# A nanobody against the arginine repressor

The binder covered a largely hydrophobic patch of strands and flanking loops on the arginine repressor of Enterobacterales. All structures and binding effects were computed, and none was tested experimentally.

Target sequence: MRISRLSSEKEQRQLELCQQLISHKSYHSQEQLRCDLKQHGFEAISQSTVSRLLKLLGVIKLRNAKGQKIYALSPLSLPKPNAARSVSEMVISVEHNSEFVMVHTVAGYGKAIAKILDHHAMAEILGVVAGSSVVWIAPREIRKTAQVHSRIVRVLGLT

Starting nanobody: QVQLQESGGGLVQAGGSLRLSCAASGSDGIIQLGGWYRQAPGKQREFVAISIGDGTRYAGSVKGRFTISRDNAKNTVYLQMNSLEPEDTAVYYCNVYIDDQRYWGQGTQVTVSA

Numbering ran sequentially along each chain, without an antibody scheme. Each trial made replacements in the reference, the best binder up to that point.

## Trial 1: L33P, I52P, R102G

The binder's Leu33 (CDR1) touched target Phe100, its Ile52 (CDR2) lay on Leu126 through Val129 and Ala138, and its Arg102 (CDR3) met Phe100 and Trp136. The variant was predicted to bind far worse and had no reliable pose. Lost packing and proline's backbone constraints may both have contributed.

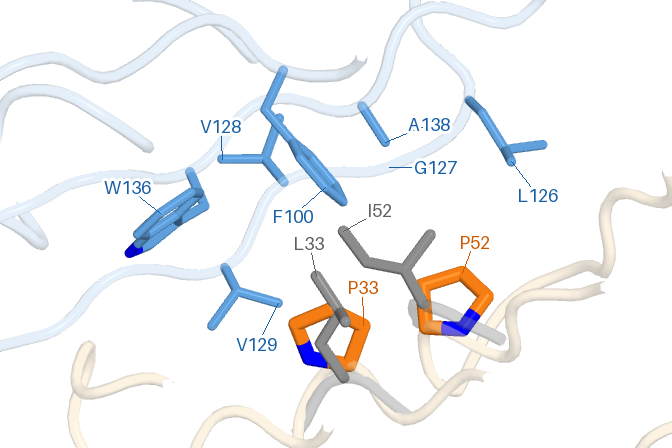
I52P and L33P overlaid on the earlier pose near target Phe100 and Leu126 through Val129, with old side chains gray, new ones orange and target residues blue. Only one of the repeated predictions is pictured each time, with dashes for its possible hydrogen bonds; some don't hold up in repeat predictions, and the text doesn't count them.

## Trial 2: G55D, R57Y

In CDR2, Gly55 grazed target Leu126, while Arg57 touched Leu126 and Ile142 and hydrogen-bonded to the Pro139 backbone. The modelled interface deteriorated sharply, leaving the binder's placement uncertain. Tyrosine perhaps could not reproduce arginine's bond, though Asp55 may also have been responsible.

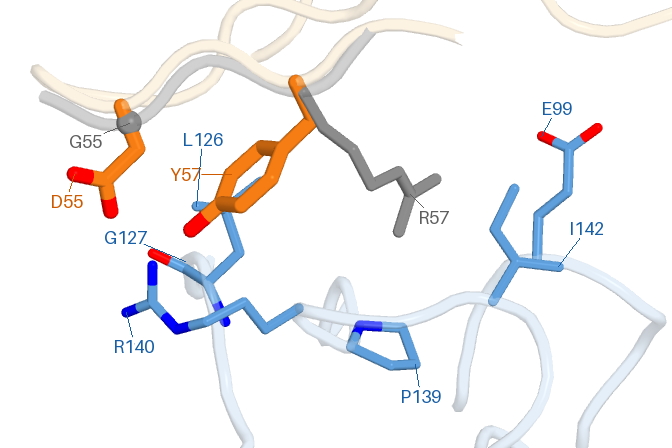
R57Y and G55D overlaid on the earlier pose near target Leu126, Pro139 and Ile142.

## Trial 3: G55F

Gly55, at the edge of target Leu126, was now replaced alone. The result was far inferior by the score. With no dependable pose, contacts offered no explanation; this version of CDR2 may have needed glycine's flexibility.

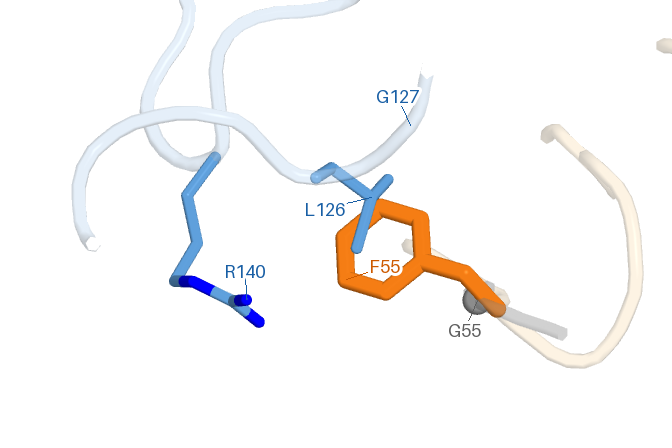
G55F overlaid on the earlier pose beside target Leu126, Gly127 and Arg140.

## Trial 4: I50L

Ile50 in CDR2 rested against target Phe100. The modelled interface improved, and I50L entered the reference. Leucine kept the same partner, so moving the side chain's branch outward may simply have given a better fit against the ring.

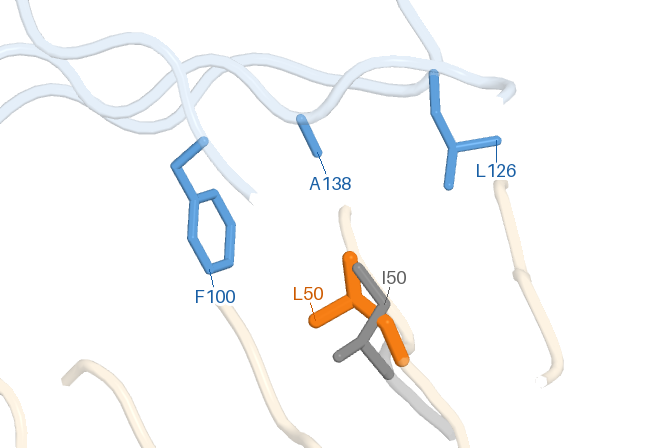
I50L with target Phe100, Leu126 and Ala138.

## Trial 5: Q32I, L50W

Gln32 in CDR1 contacted target Val129, and Leu50 contacted Phe100. Predicted binding was much worse, and no trustworthy pose emerged. Tryptophan may have overfilled the space beside Phe100, although its effect could not be separated from that of Ile32.

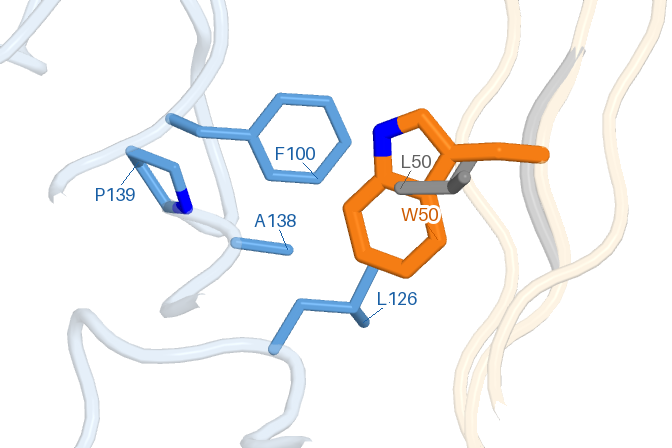
L50W overlaid on the earlier pose near target Phe100, Leu126 and Ala138.

## Trial 6: G53N, Y97F

Gly53 in CDR2 had no lasting contact. Tyr97 in CDR3 lay against target Val129 and Trp136 and hydrogen-bonded to the Gly131 backbone. The pair proved superior by the score, and both were carried forward.

Asn53 hydrogen-bonded to the backbone of target Val128. Phe97 gave up tyrosine's bond but added Ala130 and Val134 to its packing, and the binder's Leu33 reached Val129. An amide at a strand edge and a nonpolar ring among hydrophobic residues were both plausible gains.

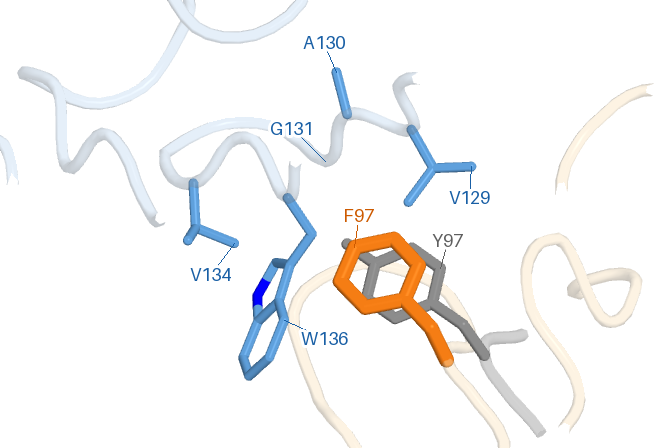
Y97F among target Val129, Ala130, Gly131, Val134 and Trp136.

## Trial 7: D99Y, R102H

Within CDR3, Asp99 made no steady contact, whereas Arg102 leaned on target Phe100 and Trp136. This variant was far inferior by the score and could not be placed with confidence. Histidine may have lacked arginine's reach, or Tyr99 may have disturbed the loop.

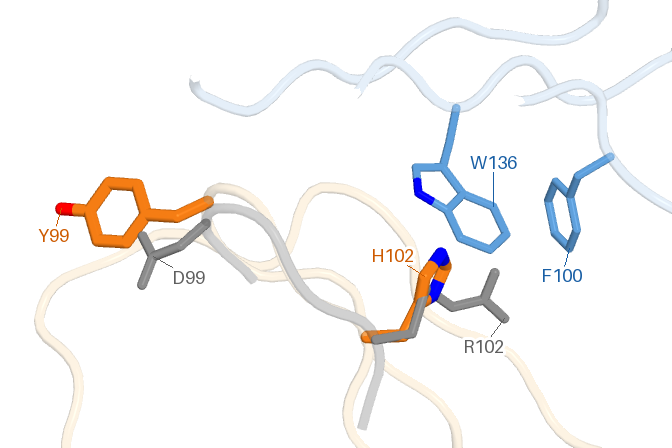
R102H and D99Y overlaid on the earlier pose near target Phe100 and Trp136.

## Trial 8: Q32G, L33F, D54R

Gln32 touched target Val129, Leu33 touched Phe100 and Val129, and Asp54 in CDR2 had no regular partner. The combination was predicted to bind better and became the reference.

The pose shifted: Gly32 only brushed target Val129, and Ile52 lost Val128. Phe33 lay against Phe100 and Trp136, while Arg54 formed a salt bridge with Asp118 on a target helix. Aromatic packing and complementary charge probably helped, but no replacement was isolated.

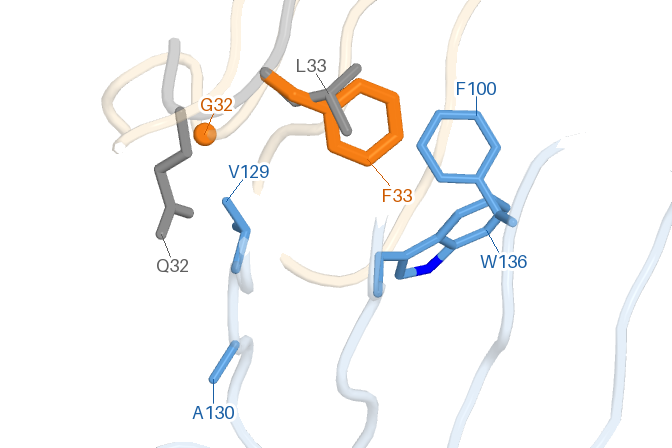
L33F and Q32G with target Phe100, Val129 and Trp136.

## Trial 9: F33Y, R57M

Phe33 sat against target Phe100 and Trp136; Arg57 bonded to the Pro139 backbone and touched Ile142. The modelled interface deteriorated greatly. Tyr33 kept both aromatic partners and Met57 kept Ile142, but the backbone bond disappeared. That loss was a likely cost, as was perhaps an added hydroxyl in nonpolar surroundings.

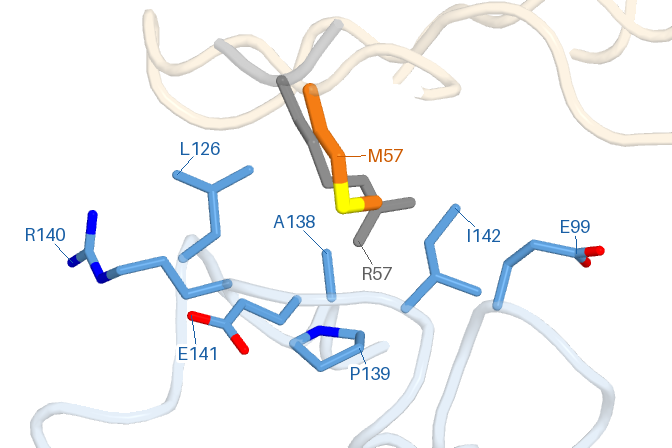
R57M near target Pro139, Arg140 and Ile142.

## Trial 10: N53G, R54G, D100N

Asn53 bonded to the target's Val128 backbone, and Arg54 paired with Asp118. Asp100 in CDR3 touched target Gly131, Ser132 and Val134, and hydrogen-bonded to both the Ser132 and Ser133 backbones and the Ser133 side chain. By the score, the variant was greatly inferior.

The pose moved, neither glycine held a contact, and Asn100 merely skimmed the loop. Losing polar anchors in both CDRs probably accounted for the decline.

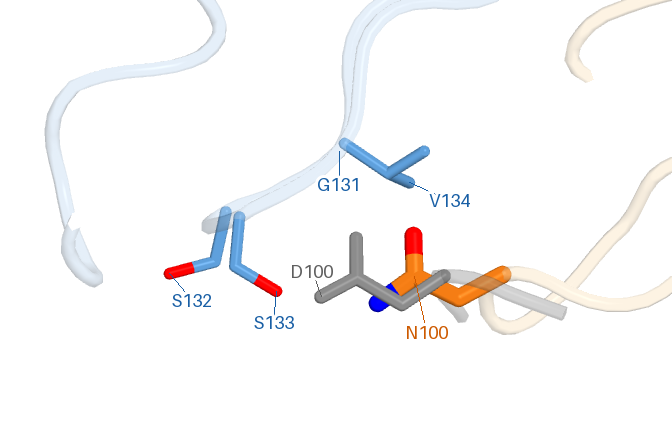
D100N beside target Gly131, Ser132, Ser133 and Val134.

## Trial 11: G32D

Gly32 made only glancing contact with target Val129. The variant was predicted to bind worse. Asp32 packed on Val129, but the binder's Phe97 lost Val134, and its Asp100 lost packing on Ser132 and the Ser133 backbone bond. A carboxylate beside valine was probably a poor match, and it seemed to unsettle CDR3.

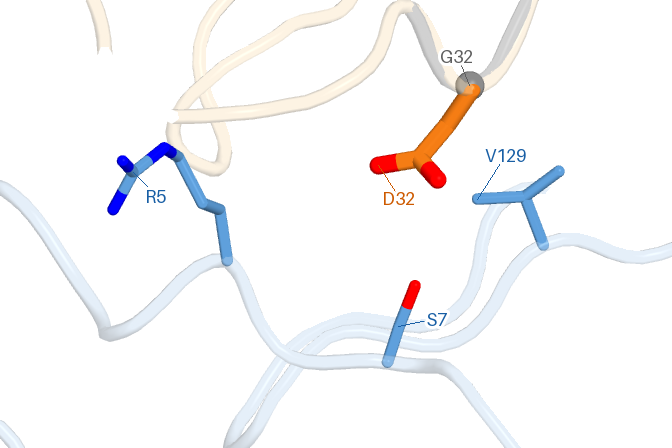
G32D near target Arg5, Ser7 and Val129, with the old binder overlaid on the new pose.

## Trial 12: I52L, N53K, D100S

Ile52 covered target Leu126, Gly127 and Val129, Asn53 bonded to the Val128 backbone, and Asp100 gripped the Gly131 to Val134 loop. A large deterioration of the modelled interface followed. Leu52 exchanged Val129 for Ala138, Lys53 found no stable partner, and Ser100 barely reached the loop. The missing hydrogen bonds suggested that being polar was not enough at positions 53 and 100.

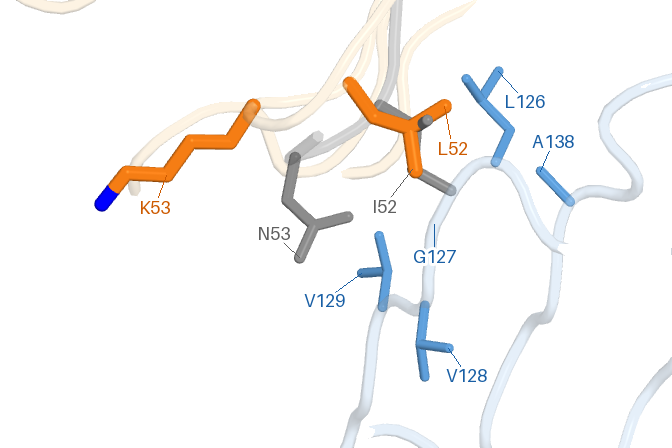
I52L and N53K along target Leu126 through Val129 and Ala138.

## Trial 13: R102K

Arg102 lay against target Trp136. Lysine was inferior by the score. It still touched Trp136, but the binder's Asp100 lost its bonds to Ser133. Since the charge was unchanged, arginine's flat guanidinium group may have helped position CDR3.

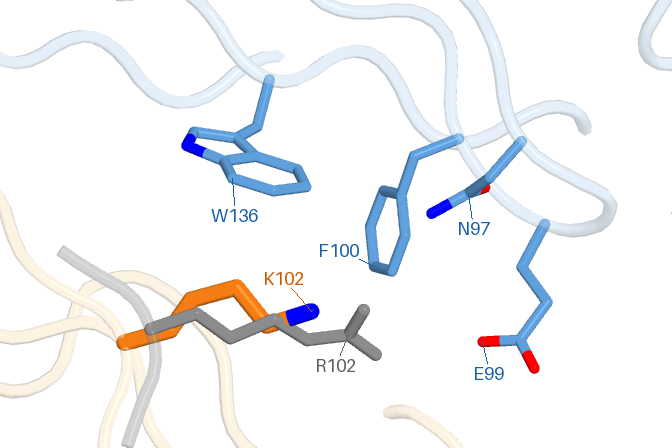
R102K near target Glu99, Phe100 and Trp136.

## Trial 14: N53L, R54N

Asn53 and Arg54 linked CDR2 to the target's Val128 backbone and Asp118, respectively. The variant was predicted to bind much worse, with no credible pose. Leucine's side chain could not hydrogen-bond and asparagine could not form a salt bridge, so both links were probably lost.

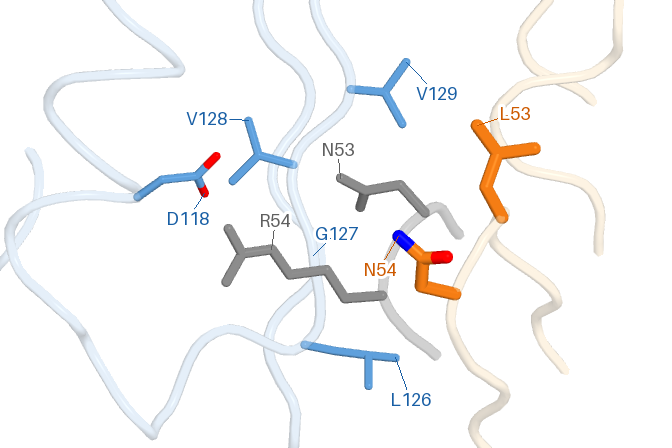
R54N and N53L near target Asp118 and Val128.

## Trial 15: R54K, G55Y, T56I

Arg54 paired with target Asp118, while Gly55 and Thr56 lightly touched Leu126. The modelled interface deteriorated. Neither Lys54 nor Ile56 held a contact, though Tyr55 and Arg57 packed on target Leu126 and Ile52 regained Val128. An aromatic ring could therefore fit at position 55 here, but the added packing apparently did not offset the lost salt bridge.

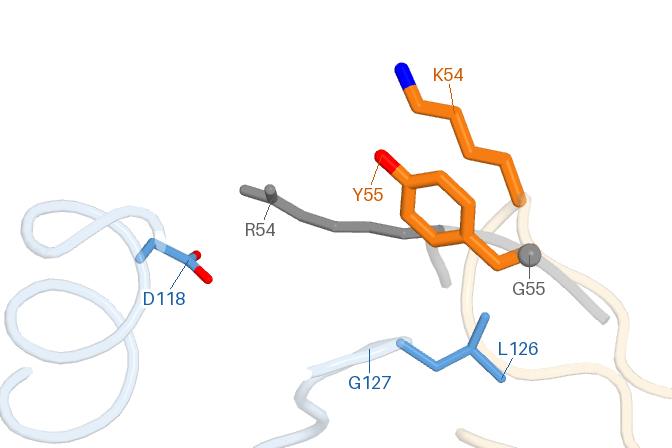
R54K and G55Y near target Asp118, Leu126 and Gly127.

## The final design

The best design came from trial 8 and carried Q32G, L33F, I50L, G53N, D54R and Y97F. It was predicted to bind far better than the start, with a confidently modelled interface.

Final sequence: QVQLQESGGGLVQAGGSLRLSCAASGSDGIIGFGGWYRQAPGKQREFVALSINRGTRYAGSVKGRFTISRDNAKNTVYLQMNSLEPEDTAVYYCNVFIDDQRYWGQGTQVTVSA

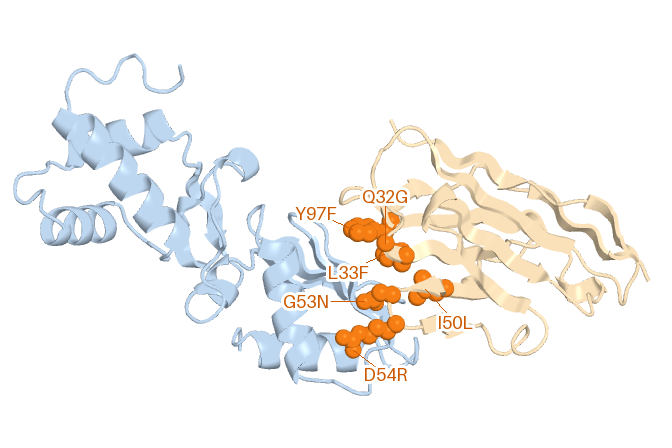
The final complex, with the target pale blue, the binder pale orange and side chains that differ from the start as orange spheres.

## What this target wanted

The predictions favored a nonpolar center: binder Phe33, Leu50 and Phe97 against the patch formed by target Phe100, Val129, Val134 and Trp136, with Ile52 along the Leu126 strand. Framework Tyr37 and Phe47, never varied, met target Glu99 and Ile142.

Around this center, they favored specific polar partners: Asn53 for the target's Val128 backbone, Arg54 for Asp118, Arg57 for the Pro139 backbone, Asp100 for the serine loop, and Arg102 against Trp136. Much of this evidence came from combined replacements, leaving individual contributions uncertain.

The clearest things to avoid, each tried alone, were aspartate in place of Gly32, lysine in place of Arg102, and phenylalanine in place of Gly55 in the starting design. Combinations that introduced prolines, put tryptophan at position 50 or removed polar anchors were also predicted to bind worse.